# Mutating a minibinder against geranylgeranyl transferase type-2 subunit alpha

Target sequence: MHGVKRTKVSPEAAEAKRLKELGKIQAYLTLEEDVLARDYSPEALKKTTELLDLNPEFYTVWNYRRHILTREIVALLGADLRLTVAYLKVHPKVYWIWTHRMWCLENIPRGPGDTEGWRNEMWKVEFGLVEKLLESDARNFHAWGYRRYILRSLPETAEKRTPQDELKYTTRKIEASFSNFSAWHYRTKLLGKMFEDMTPEQIAEKKDEGELHVLEA

Starting binder sequence: DDDDLEELIRFFRENGFERYLVFFRQMKYFPPKNLSPDDVKDFFEDFVDFLKDMGMSDDQIEELRRLLQRLLDSTGSFIELLFAILEYFSR

Predicted starting complex, target first:
Amino acid sequence: MHGVKRTKVSPEAAEAKRLKELGKIQAYLTLEEDVLARDYSPEALKKTTELLDLNPEFYTVWNYRRHILTREIVALLGADLRLTVAYLKVHPKVYWIWTHRMWCLENIPRGPGDTEGWRNEMWKVEFGLVEKLLESDARNFHAWGYRRYILRSLPETAEKRTPQDELKYTTRKIEASFSNFSAWHYRTKLLGKMFEDMTPEQIAEKKDEGELHVLEA
Amino acid sequence: DDDDLEELIRFFRENGFERYLVFFRQMKYFPPKNLSPDDVKDFFEDFVDFLKDMGMSDDQIEELRRLLQRLLDSTGSFIELLFAILEYFSR
């Protein structure tokens, strides 16, 4: 169990922080008892929500929640997509929220006679989400990694983003802030992949401006 | 001066961060516009912050800052430091 770091605060703030920490400890002890009793009920799910509202860094609570969802009705995975987007708006750099959301997306089942329309629309919504996160904080390396994940997951029926579209996107971000090294890093991987797959004829065709400067490195 | 640049490059190589120097080669094709000295200082702080996110330890960051400060002292300004680095990667 990981310790919590403390800072010096006023007496009133110190008491409020102590009471909050005591509530976290008691909720954690209750959670441990529930796990030992194999409590995977809807009430246990609600308890995990309350704990994560207090501290989304509680990765063990995320683990327990996934156990509950695995044993319960799969329709609840859609509710957790809404939960994690709400958490990401406030805590966009908490690693565990991102991994839980990806798990939910990957575990939504296909029913008998399954159609891809539902899932295709889900991925389009995800692309919109990451676009908003990168407009809010273009330096969030989690969001850049998630962008790559989503682009690999977009359906064939969606309007495809070309590598040139992604180059233009990174150019806009770099022009807005030359020191956005996350955007430079993404661009470097993008260019490397593009030229790794080209034939000499394709490279010769692309020797027009802009897209080939990195090849000379 | 060139010895200080070589020491900086060796630091990145020996600590496993050499791949993050490729940004400077790309920057010659997208040169910065209208940079003030404060903008370039912020640029280096943003680079340090990025390297922290990529896993550079506190001890490594402390050494990097020492190397950058030594280069800054010898070049005289953050702008001159940036262009010395860019010129090195243009060779």

The target is the alpha subunit of geranylgeranyl transferase type-2 from Tremellomycetes, or possibly one domain of it. The binder has 91 residues; below, positions up to 91 are the binder's and higher numbers are the target's.

The site is largely aromatic, built around the target's F181, W184 and H185 on a helix and F178 in a loop. Binder helix 2 meets it with F23, Q26, M27 and F30, and helix 3 with F43, F47 and F50. Alongside this packing, the binder's D46 forms a salt bridge with target R139.

All structures and binding effects here are computed from models, and none is measured. Each round mutates the parent sequence, meaning the best design so far.

## Round 1: P31M

P31M is predicted to stabilize the complex with the target. The proline, in the loop after binder helix 2, makes no steady contact, whereas methionine reaches target F178. Its long, flexible, nonpolar side chain probably covers more of that ring, which seems to outweigh F23 losing touch with H185. P31M joins the parent sequence.

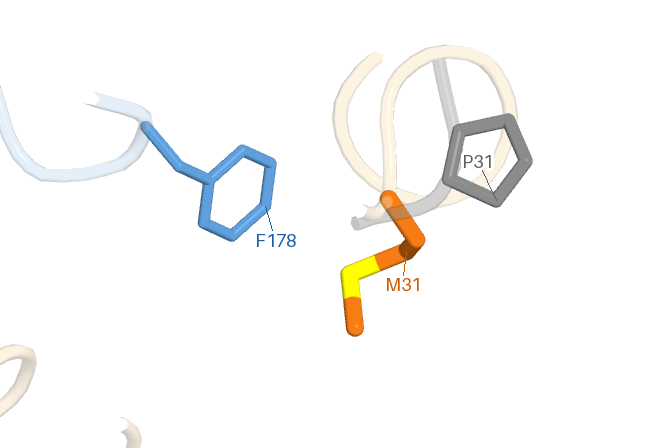
P31M beside target F178, with the old side chain gray, the new one orange and the target blue. The close-ups each come from a single predicted structure, whose polar contacts are dashed; a bond that most other predictions lack is treated as absent in the text.

## Round 2: M27Y, F30Y and F47I

The predicted outcome of M27Y, F30Y and F47I for engagement of the target is a large loss. In the parent, M27 lies against target F178, F181 and W184, F30 against I174, F178, W184 and R187, and F47 against F181. The variant cannot be placed reliably on the target. The tyrosines may crowd helix 2 or bury unpaired hydroxyls, but no single mutation can be blamed. None is kept.

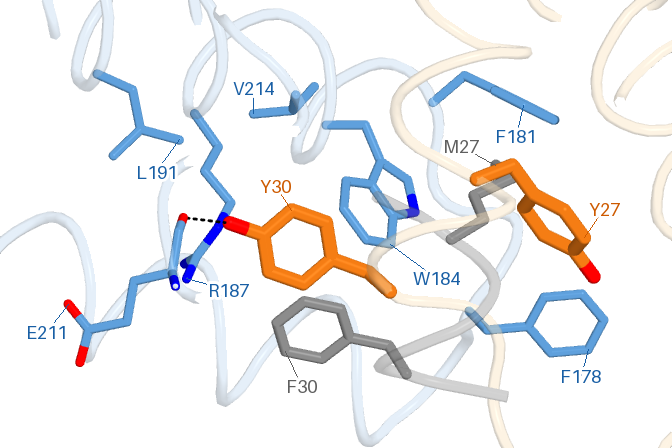
M27Y and F30Y among target residues including F178, F181, W184 and R187.

## Round 3: F50L

F50L leaves the design a much weaker predicted binder. From helix 3, F50 rests on target F181, S182 and H185. Leucine keeps F181 and picks up F141 but gives up S182 and H185. Hydrophobicity alone seems insufficient here: the reach and flat face of the ring probably matter. F50 stays.

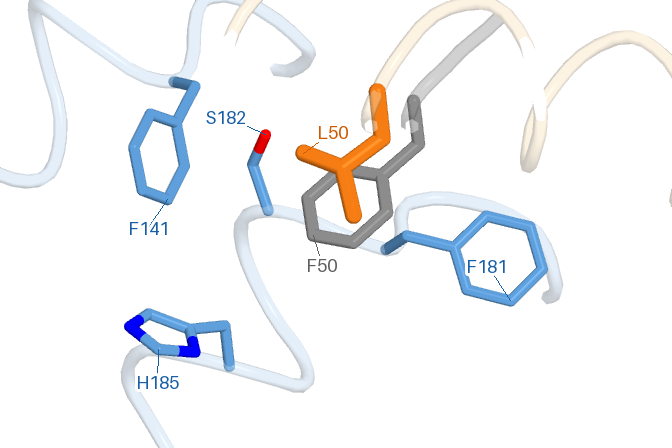
F50L with target F141, F181, S182 and H185.

## Round 4: R25K, Q26N and F47L

With R25K, Q26N and F47L, modelled binding holds about steady. Binder position 25 only grazes the target, at A217 before and E216 after. N26 retains glutamine's packing against W184 and L215 and adds a hydrogen bond to the V214 backbone, while L47 still meets F181.

Elsewhere, binder F23, Y29 and L35 gain contacts with H185, H213 and F178 respectively, and V22 leaves T188. New contacts evidently need not bring a predicted gain. The parent sequence is unchanged.

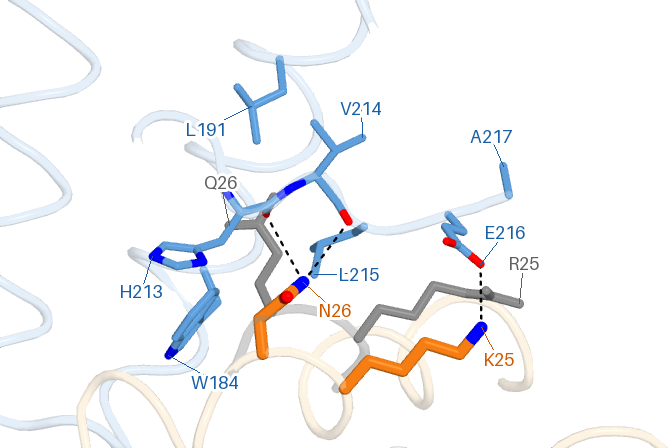
Q26N and R25K near target W184, V214, L215, E216 and A217.

## Round 5: R25K, Q26L and L72R

Predicted binding under R25K, Q26L and L72R is roughly preserved. K25 settles against target V214, and L26 keeps W184 while exchanging L215 for E211 and V214. Position 72, on helix 4, has no lasting target contact as either residue. Binder F23 gains H185 and T188, and Y29 hydrogen-bonds to the G210 backbone, but Y20 loses H185 and V22 loses T188. These exchanges may simply cancel, and the mutations are not carried forward.

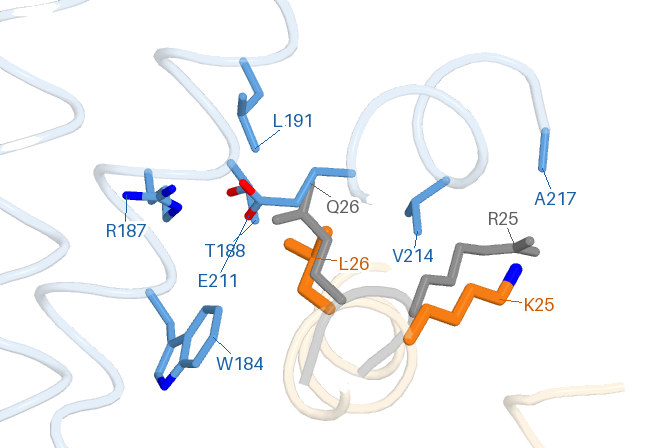
Q26L and R25K near target W184, E211, V214 and A217.

## Round 6: F23I, R25Y and M54F

As long as F23I, R25Y and M54F are included together, the binder is expected to fall far short of the parent sequence. In the parent, F23 contacts target F181 and W184, R25 brushes A217, and M54 on helix 3 touches F141. The variant has no dependable bound model, so contacts cannot tell us which change is responsible. The set is dropped.

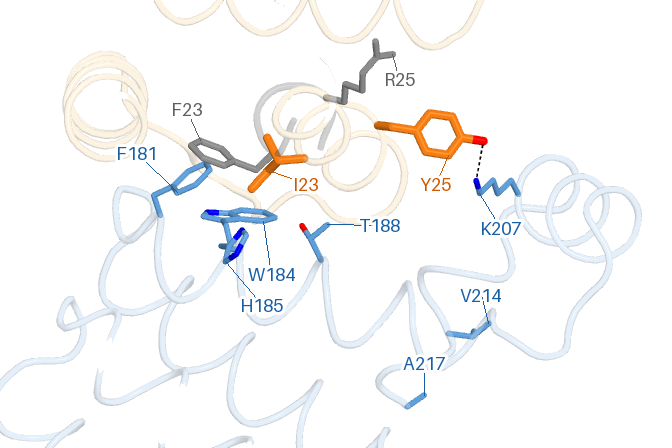
F23I and R25Y with target residues including F181, W184, H185 and A217.

## Round 7: F50Q

F50Q is predicted to destabilize the complex. Glutamine still touches target F181 and makes hydrogen bonds to S182 and the R139 backbone, but it lacks the ring's contact with H185. The binder also shifts: L35, D46 and M54 find new contacts, while Q26 leaves W184 and both M27 and F43 leave F181.

The polar bonds apparently do not repay the lost packing. Both replacements for F50 forfeit H185, which suggests that spanning F181 and H185 matters. The parent keeps F50.

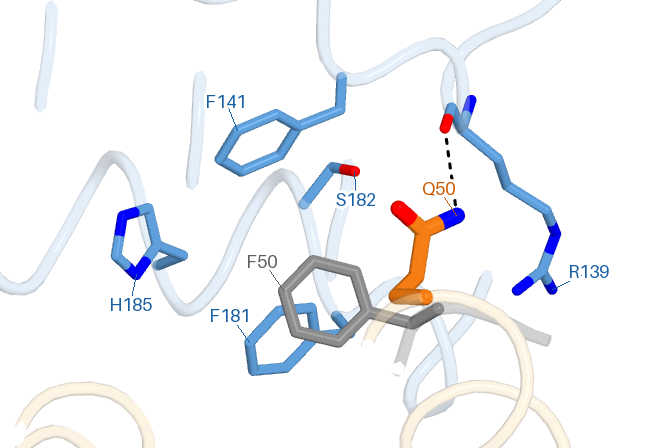
F50Q with target R139, F141, F181, S182 and H185.

## Round 8: F30L

The computed outcome of F30L for target engagement is an improvement. At the end of helix 2, phenylalanine contacts target I174, F178, W184 and R187. Leucine retains I174 and W184, and neighbouring Y29 now reaches H213. A smaller nonpolar side chain may let this end of the helix seat more comfortably. F30L joins P31M in the parent sequence.

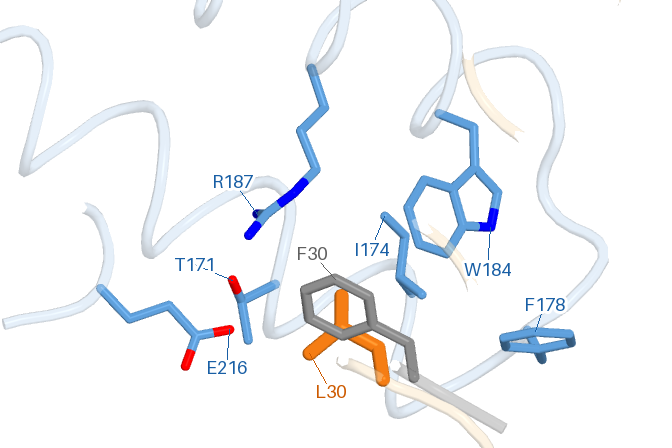
F30L among target residues including I174, F178, W184 and R187.

## Round 9: D46E

D46E leaves the design a weaker binder in the prediction. On helix 3, aspartate pairs with target R139, hydrogen-bonds to S179 and lies against S179 and F181. Glutamate preserves the salt bridge and packing but loses the hydrogen bond, while Q26 parts from W184 and M27 from F181. The charge is the same, so the extra methylene probably upsets a close geometric fit. D46 stays.

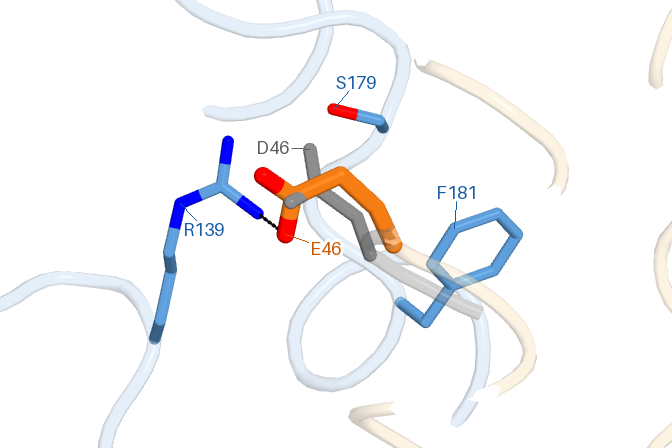
D46E with target R139, S179 and F181.

## Round 10: Q26N

With Q26N, predicted binding weakens sharply. Q26 now lies against target W184 and L191, and the asparagine variant finds no convincing placement. The shorter side chain was tolerated in round 4, but there it came with K25 and L47, and position 30 was still phenylalanine. Its effect therefore seems to depend on the surrounding sequence, in a way the contacts do not explain. Q26 is retained.

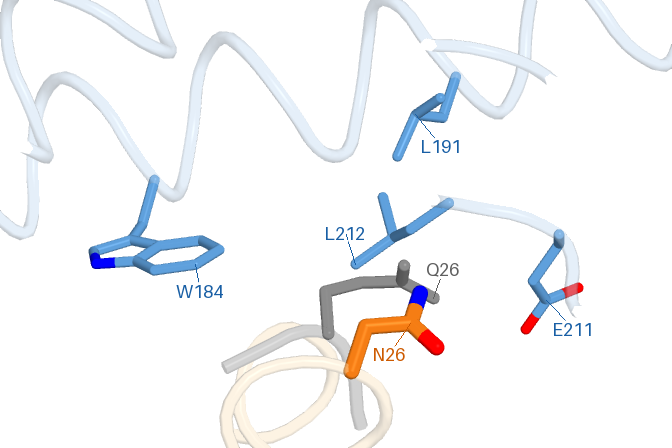
Q26N laid onto the parent's pose, with target W184, L191, E211 and L212.

## Round 11: R25E, L30D and F43L

Modelled binding under R25E, L30D and F43L is severely impaired. In the parent, R25 has no steady partner, L30 contacts target I174 and W184, and F43 covers F178, S179 and F181. No reliable complex emerges for the variant. Burying a carboxylate at position 30 is a plausible cost, as is removing the ring at 43, but these effects are not separated. The parent sequence stands.

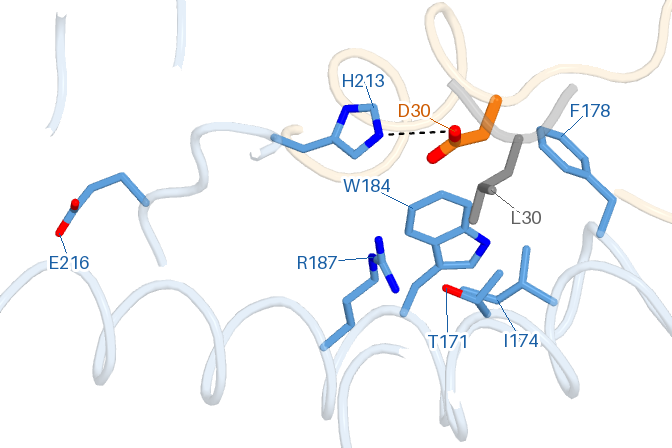
L30D among target residues including I174, F178, W184 and R187.

## Round 12: F23Y, P32G and F47L

As long as it carries F23Y, P32G and F47L, the binder is expected to underperform the parent by a wide margin. Y23 hydrogen-bonds to target H185 and packs against H185 and T188, abandoning F181 and W184. Glycine removes the contact between loop residue P32 and F178, while L47 keeps F181. Binder Y20, V22 and Q26 also lose H185, T188 and L191 respectively.

The hydroxyl may draw residue 23 off the aromatic patch, and glycine may loosen the loop, though neither is tested alone. The set is discarded.

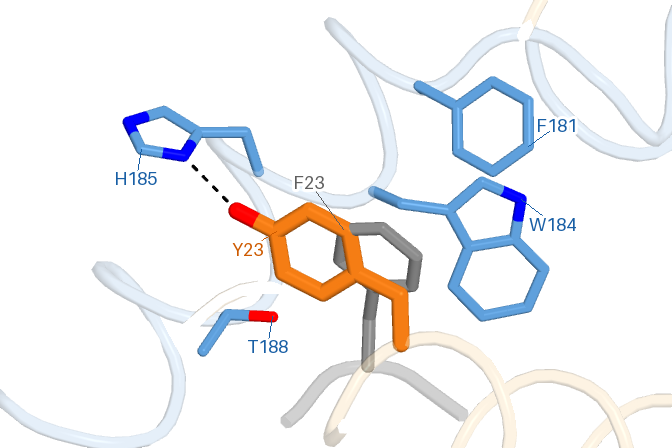
F23Y with target F181, W184, H185 and T188.

## Round 13: F47L

F47L is predicted to leave the complex essentially unchanged. Leucine meets target F181 just as phenylalanine does. Unlike position 50, one helical turn away, position 47 seems able to do without a ring. The parent keeps F47.

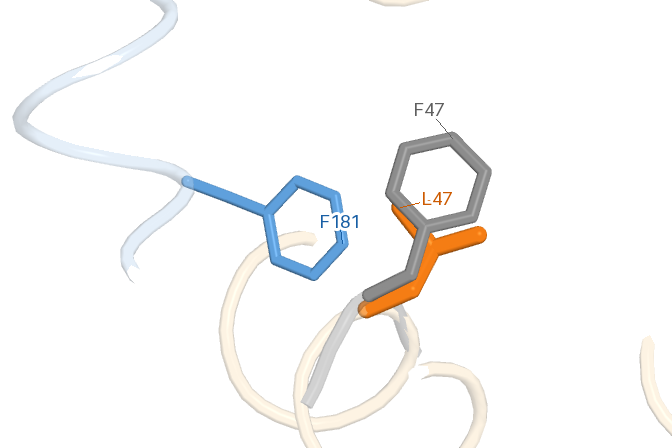
F47L beside target F181.

## Round 14: D42E

The predicted outcome of D42E for engagement is no appreciable change. Neither acid holds a target contact at this helix 3 position, which probably explains why the lengthening that is costly at 46 is harmless here. It is not carried forward.

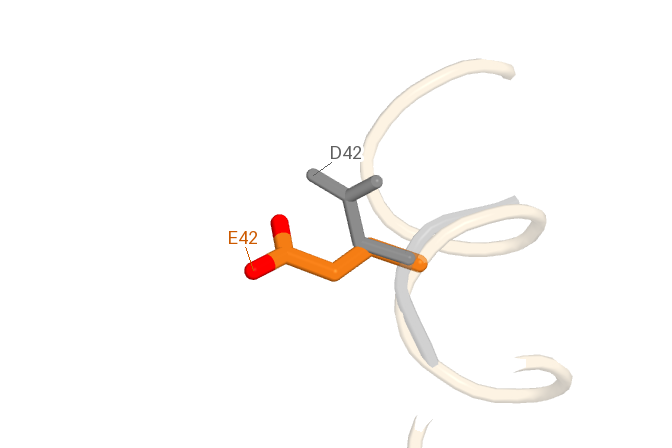
D42E, with no target residue close enough to be drawn.

## Round 15: F23I, R25K and F47L

F23I, R25K and F47L leave the design a stronger predicted binder. I23 keeps target F181 and W184 and adds H185. K25 skims E216, where arginine had no steady contact, and L47 stays on F181. Along helix 2, Q26 gains a hydrogen bond to the H213 backbone, K28 a salt bridge with E216, and L30 a contact with T171.

These gains suggest that helix 2 sits more snugly. F47L is neutral alone, but the credit belongs to the combination. F23I also appears in round 6, so that loss probably depends on its companions or the earlier parent. All three mutations are kept.

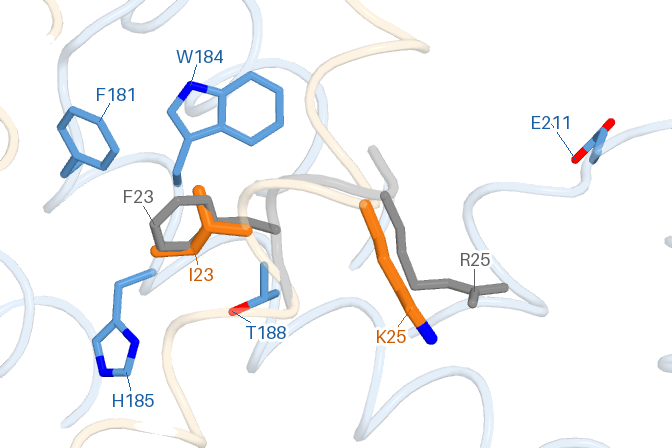
F23I and R25K with target F181, W184, H185, T188 and E211.

## The resulting design

The best design comes from round 15. It carries F23I, R25K, F30L, P31M and F47L, has a confidently modelled interface, and is predicted to bind far better than the start.

Final sequence: DDDDLEELIRFFRENGFERYLVIFKQMKYLMPKNLSPDDVKDFFEDLVDFLKDMGMSDDQIEELRRLLQRLLDSTGSFIELLFAILEYFSR

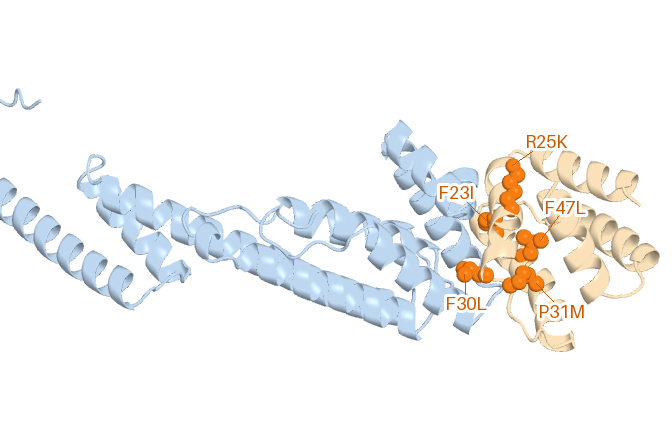
The whole final complex, with the target pale blue, the binder pale orange and side chains that differ from the start as orange spheres.

## What this target wants from a binder

The predictions favor nonpolar cover for the target's F178, F181, W184 and H185, with shape matched to each position. On the binder, that means phenylalanine at 50, leucine at 30 and methionine at 31. Isoleucine suits 23 alongside K25 and L47, and position 47 accepts leucine or phenylalanine. M27, P32 and F43 complete this surface, although none is tested alone.

Around that core, the predictions favor the short acid D46 against target R139 and S179, and glutamine at 26 in the L30 background. The best model also pairs binder K28 with E216 and D53 with K93.

They argue against replacing the ring at 50 with leucine or glutamine, lengthening D46 or shortening Q26 on its own. Tyrosines at 23, 27 and 30, an acid at 30 and glycine at 32 also warrant caution, though that evidence comes only from combined mutations.